Researcher: The target is the polar-differentiation response regulator DivK from a Candidatus Lokiarchaeota archaeon.

Target sequence: MEKKVVVIEDDPKNMKLFKAIIQSIQDVKIYGETRGDRGLILIKKVKPDLIILDIRLPKLDGIEICKQLRRLEDFRETPILAVTAFAMKGDKERILKAGFDEYISKPIKVSEFKKKVRYHLKV

Starting binder: NSQEVSQKDLSPEQKRENEVIILLQEKAEEFSEAKSEEDKKKVEKEIRKLIKKYGGKLSLEVKGQLNFPPEAAPVIKKLAEEVYPEEQ

Modeller: All structures and mutation effects here are inferred from computed predictions, not measured.

Researcher: Binder Ile21, in helix 1, rests against target Lys16, Leu17 and Ala20. Does predicted binding get worse or better with glycine in its place?

Modeller: Far worse, most likely. No reliable bound arrangement emerges. Glycine probably gives up hydrophobic packing and loosens the helix.

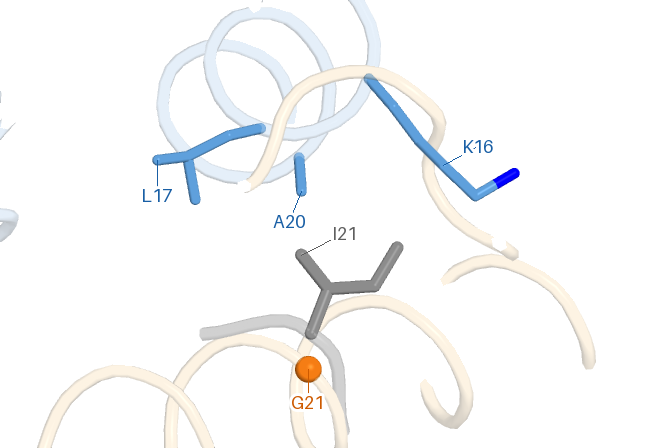
Glycine (orange) in place of Ile21 (gray), overlaid on the earlier pose, with target Lys16, Leu17 and Ala20 (blue). These views use one predicted model apiece and draw its polar contacts as dashes; the discussion ignores those that don't recur across predictions.

Researcher: Binder loop residue Gln7 leans on target Gln23. Would asparagine in its place disrupt binding?

Modeller: No, predicted binding looks undisturbed. The shorter Asn7 makes no lasting contact, and binder Glu4 loses its hydrogen bond to target Tyr31. New backbone pairing between binder Gln3 and target Gly32 may compensate.

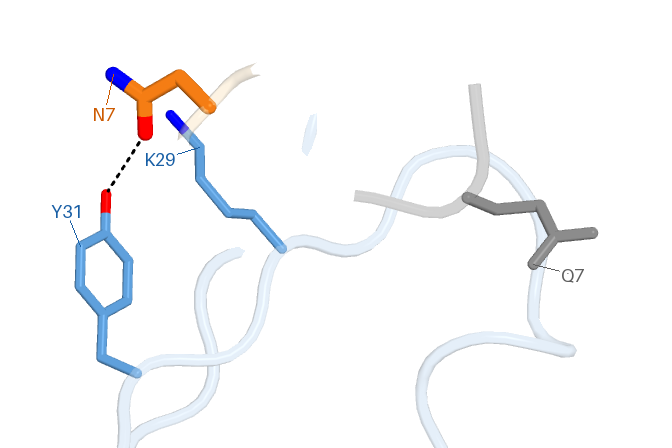
Asparagine in place of Gln7, with target Lys29 and Tyr31.

Researcher: Binder loop residue Ser2 shares a backbone hydrogen bond with target Gly32. Is proline in its place likely to be harmful?

Modeller: No, likely neutral. Proline, which lacks a backbone NH, loses that bond. Binder Glu4 and Ser6 also stop hydrogen-bonding to target Tyr31 and Glu2, suggesting these bonds are dispensable.

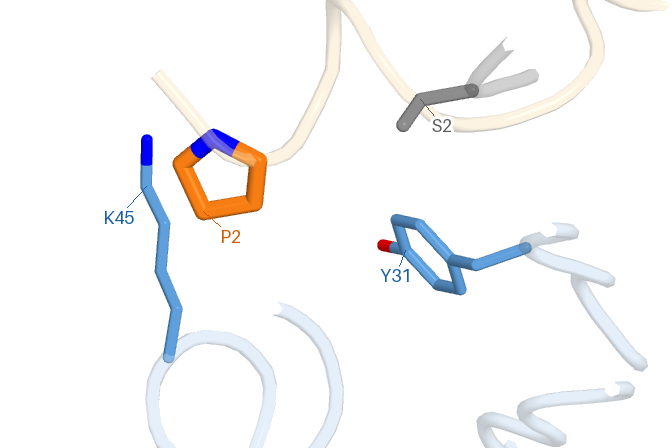
Proline in place of Ser2, with target Tyr31 and Lys45.

Researcher: Binder loop residue Val5 pairs backbones with target Ile30, while Ser32 in helix 1 has no stable contact. Should I expect glutamine in place of Val5 and alanine in place of Ser32 to leave binding intact, or change it?

Modeller: Expect a change for the worse. Gln5 keeps the pairing and adds a hydrogen bond to target Gln23, while Ala32 stays unengaged. The contacts don't explain the decline.

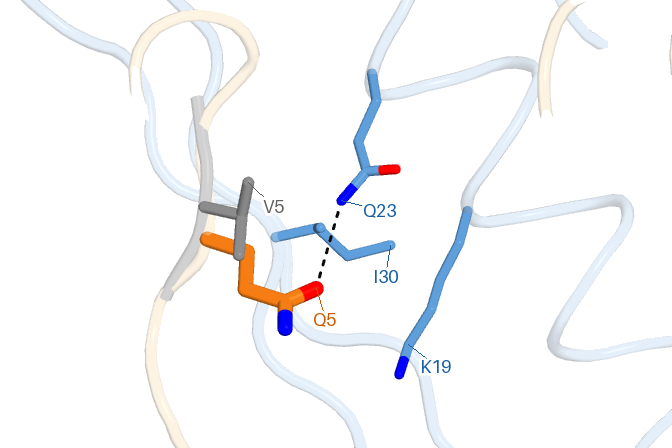
Glutamine in place of Val5, with target Lys19, Gln23 and Ile30.

Researcher: With glutamine in place of Val5 and asparagine in place of Gln7, which contact target Ile30 and Gln23 respectively, is the variant stronger or weaker than the template, our best design so far?

Modeller: Neither, it is predicted to be about on par. Gln5 again bonds to target Gln23 and Ile30, and Asn7 hydrogen-bonds to the target backbone at Gln23, Ile25, Asp27 and Val28. These bonds may merely replace ones to water.

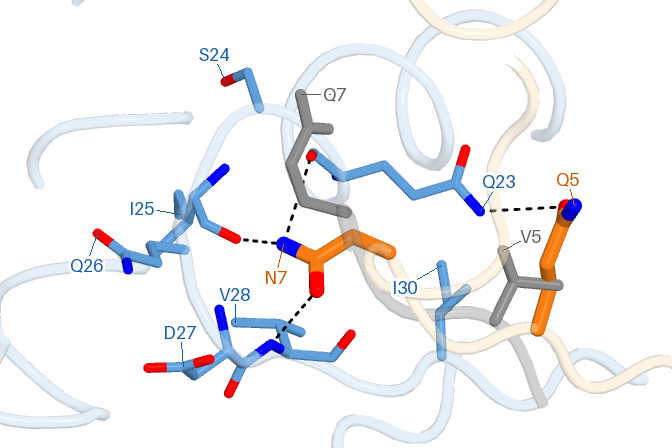
Glutamine and asparagine in place of Val5 and Gln7, with target Gln23 through Val28 and Ile30.

Researcher: Binder Gly64, in helix 3, grazes target Lys13, and binder loop residue Leu66 grazes target Lys13 and Lys16. Does predicted binding get worse or better with tyrosine in place of Gly64 and asparagine in place of Leu66?

Modeller: Most likely neither. Tyr64 lies against target Lys13 and bonds to it through its backbone, and Asn66 hydrogen-bonds to target Asp11. Binder Asn67, however, leaves target Asp11, Lys13 and Asn14 for Leu17, so gains and losses may cancel.

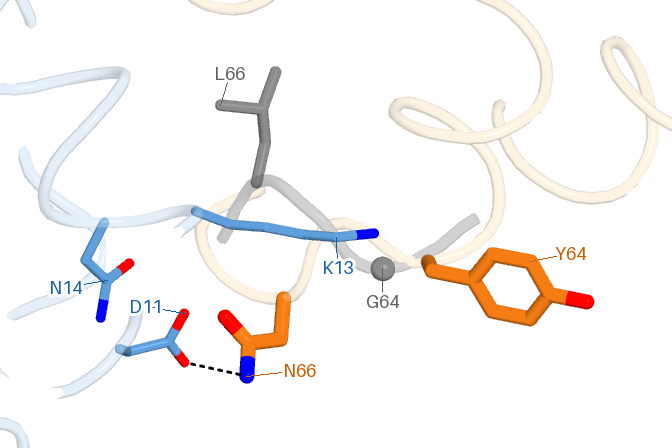
Tyrosine and asparagine in place of Gly64 and Leu66, with target Asp11, Lys13 and Asn14.

Researcher: Would glutamine in place of Val5, the backbone partner of target Ile30, plus leucine in place of Phe68, a binder loop residue without lasting target contact, disrupt binding?

Modeller: No, predicted binding improves, and this becomes the template. Gln5 only skims target Gln23 and Val28 through Ile30, and Leu68 stays unengaged. The contacts don't explain the gain, and neither mutation can take sole credit.

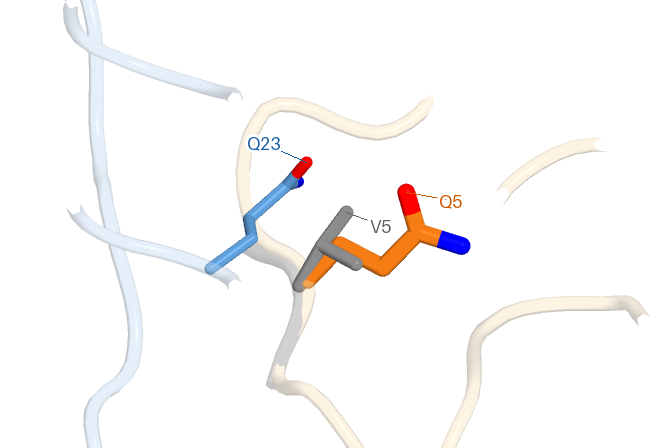
Glutamine in place of Val5, with target Gln23.

Researcher: Binder Glu29, in helix 1, lies against target Lys109 and hydrogen-bonds to the backbone of target Val110. Binder Leu66 now brushes target Lys13 and Leu17. Is tryptophan in place of each likely to harm predicted binding?

Modeller: Yes, likely harmful. Trp29 meets target Pro107, Ile108 and Lys109, but the binder shifts, and its Glu4, Ser6 and Gln65 lose hydrogen bonds. Either bulky ring might disturb the fit.

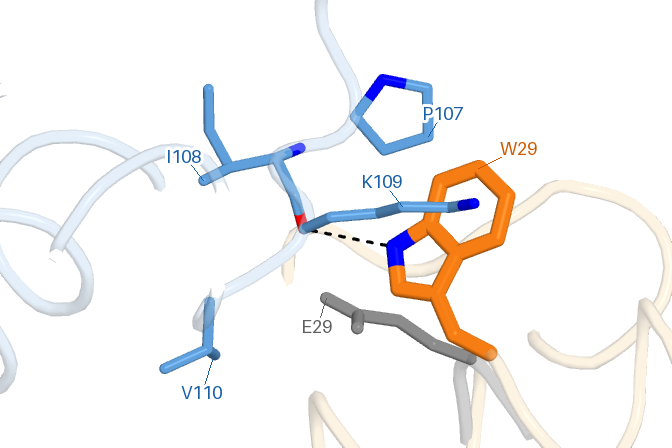
Tryptophan in place of Glu29, with target Pro107 through Val110.

Researcher: Binder Glu26, in helix 1, rests on target Val110. Should I expect aspartate in its place, with arginine in place of the lightly engaged Leu66, to leave binding intact?

Modeller: Expect a large change for the worse. The shorter Asp26 hardly reaches target Val110. Arg66 forms a salt bridge with target Asp11, and binder Glu61 with target Lys13 and Lys16, but binder Ile21 loses target Ala20. New charge pairs apparently cannot replace the original fit.

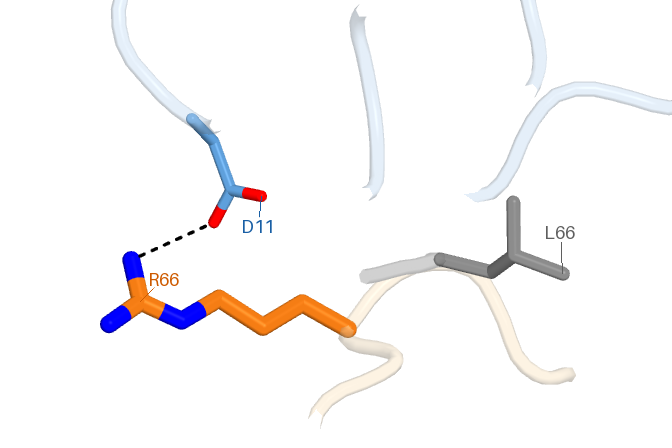
Arginine in place of Leu66, with target Asp11.

Researcher: In the binder's loops, Ser6 hydrogen-bonds to target Glu2, while Asn67 bonds to target Asp11 and Asn14 and touches Lys13. Is the variant with arginine in place of Ser6 and glutamate in place of Asn67 stronger or weaker than the template?

Modeller: Far weaker, by prediction, with no trustworthy placement. Target Asp11 may repel Glu67, though Arg6 could also contribute.

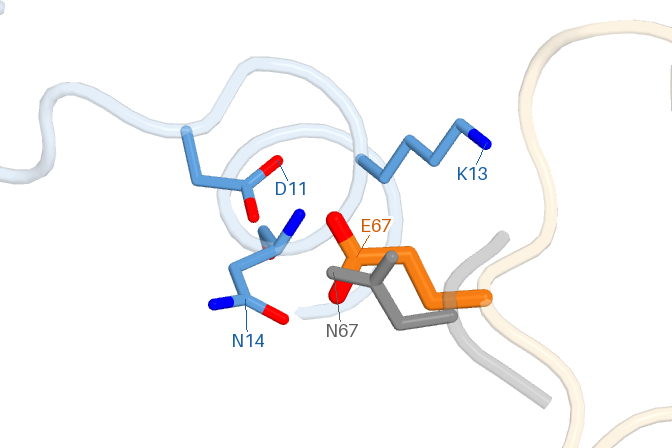
Glutamate in place of Asn67, overlaid on the earlier pose, with target Asp11, Lys13 and Asn14.

Researcher: Binder Glu33, in helix 1, forms a salt bridge with target Lys109. Does predicted binding get worse or better with isoleucine in its place?

Modeller: Much worse, most likely. Ile33 holds no contact, although binder Gln5 gains a hydrogen bond to target Gln23. Isoleucine cannot balance the lysine's charge, which suggests that bridge matters.

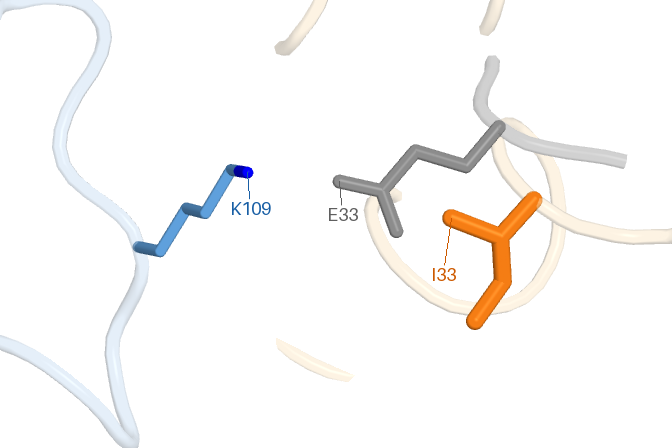
Isoleucine in place of Glu33, with target Lys109.

Researcher: Binder Pro85, in helix 4, sits away from the target. Would lysine in its place disrupt binding?

Modeller: No, it enhances predicted binding and joins the template. Lys85 doesn't reach the target either, so contacts offer no explanation. Removing proline may steady the helix.

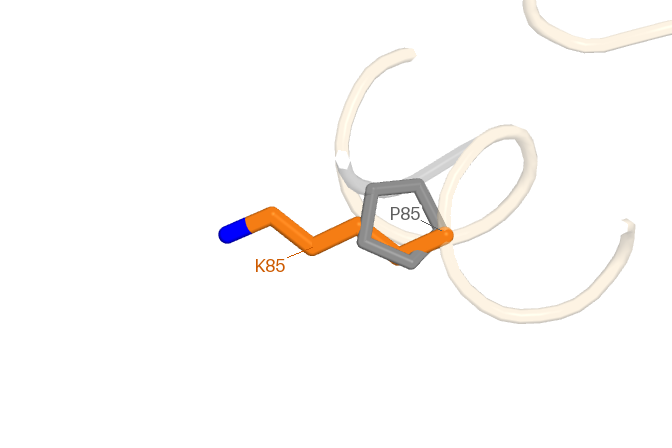
Lysine in place of Pro85, with no target residue close enough to draw.

Researcher: Is tryptophan alone in place of Leu66, which brushes target Lys13 and Leu17, likely to harm predicted binding?

Modeller: Yes, likely very harmful. Trp66 only grazes target Lys13, and binder Gln65 loses its hydrogen bond to target Lys16, as in the earlier variants with tryptophan or arginine here. Large side chains may unsettle this loop, where the smaller asparagine is tolerated alongside Tyr64.

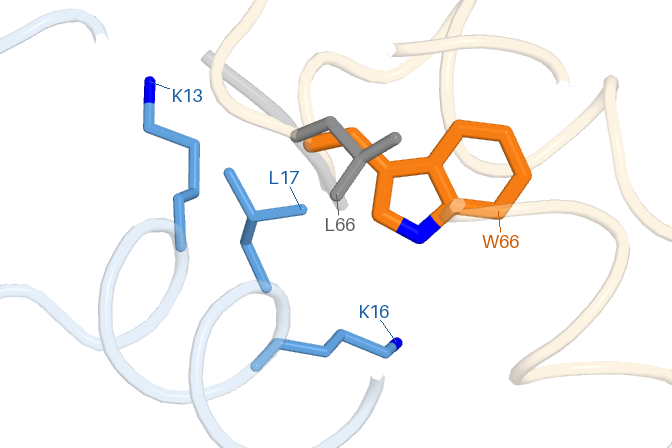
Tryptophan in place of Leu66, with target Lys13, Lys16 and Leu17.

Researcher: Binder Ile21 covers target Lys16, Leu17 and Ala20, and Gln65 in helix 3 touches and hydrogen-bonds to that lysine. Should I expect threonine in place of Ile21 and glutamate in place of Gln65 to change binding?

Modeller: Expect it to get far worse. The binder finds no dependable position. Smaller, polar threonine probably packs poorly, consistent with the glycine result, but glutamate's share cannot be separated.

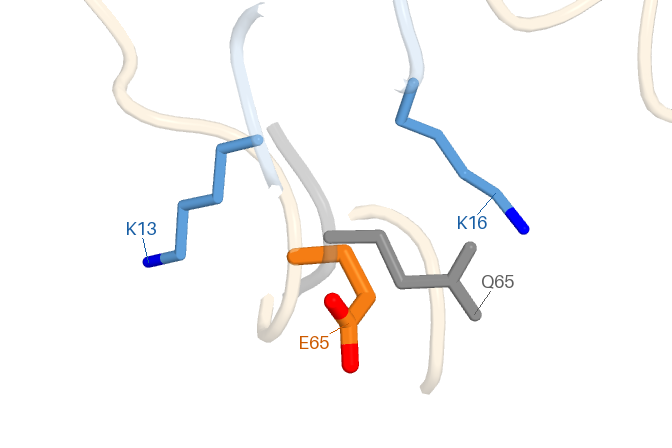
Glutamate in place of Gln65, overlaid on the earlier pose, with target Lys13 and Lys16.

Researcher: Binder Gln5 now hydrogen-bonds to target Gln23 and pairs backbones with target Ile30. Is the variant with threonine in its place stronger or weaker than the template?

Modeller: Neither, the prediction is about level. Thr5 keeps these bonds, plausibly because it is also polar and backbone pairing needs no particular side chain.

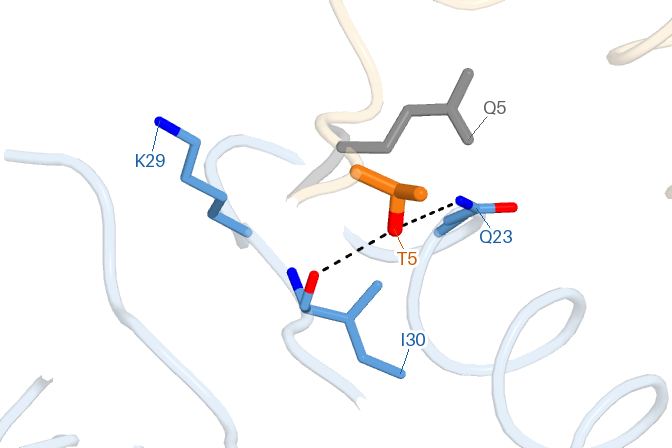
Threonine in place of Gln5, with target Gln23, Lys29 and Ile30.

Researcher: Starting from those same contacts, does predicted binding get worse or better with glutamate in place of Gln5?

Modeller: Most likely neither. Glu5 retains them and adds a salt bridge to target Lys19, perhaps too exposed to water to help.

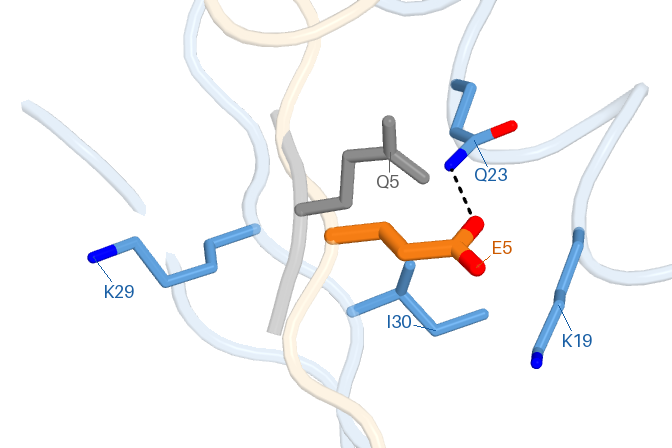
Glutamate in place of Gln5, with target Lys19, Gln23, Lys29 and Ile30.

Researcher: Would lysine in place of Glu29, which meets target Lys109 and the backbone of target Val110, disrupt binding?

Modeller: Yes, predicted binding is severely disrupted, and no convincing complex emerges. Lysine probably repels target Lys109, and its side chain cannot accept the backbone hydrogen bond.

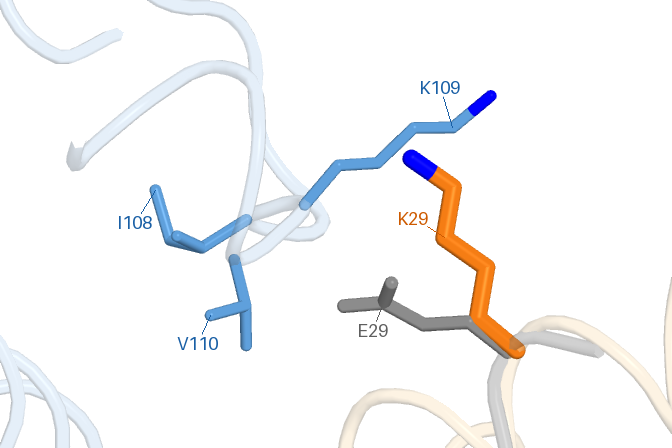
Lysine in place of Glu29, overlaid on the earlier pose, with target Ile108, Lys109 and Val110.

Researcher: Which design is best overall?

Modeller: The one with glutamine in place of Val5, leucine in place of Phe68 and lysine in place of Pro85. Its predicted binding is far better than the starting binder's, with a confidently modelled interface.

Final sequence: NSQEQSQKDLSPEQKRENEVIILLQEKAEEFSEAKSEEDKKKVEKEIRKLIKKYGGKLSLEVKGQLNLPPEAAPVIKKLAEEVYKEEQ

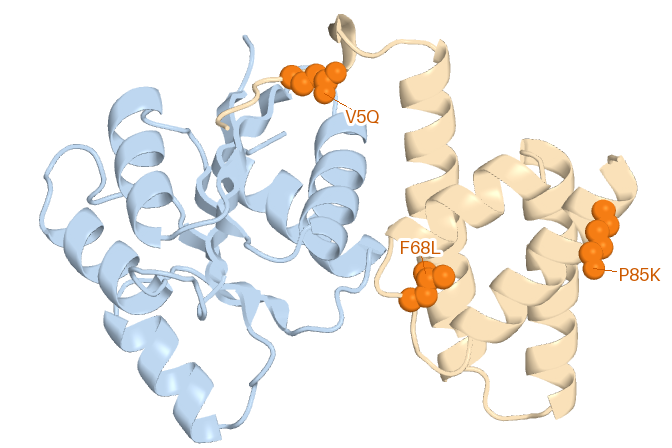
The final complex, with the target pale blue, the binder pale orange and mutated side chains as orange spheres.

Researcher: What does this target want from a binder?

Modeller: The predictions favor an interface carried by binder helix 1. Hydrophobic Ile21 and Ile22 cover the target patch around Leu17 and Ala20, Gln25 and Glu26 reach target Val110, and acidic Glu29 and Glu33 meet target Lys109. Single mutations support the importance of binder Ile21, Glu29 and Glu33. The binder's neutral amides Gln65 and Asn67 appear to suit target Lys16 and Asp11, though that evidence comes from paired mutations.

The binder's N-terminal loop tolerates several side chains, and extra polar contacts there bring little. The predictions also favor keeping Gln5 with Leu68, and Lys85 away from the interface. They disfavor shrinking binder position 21, removing or reversing the negative charge facing target Lys109, and adding bulk at binder position 66.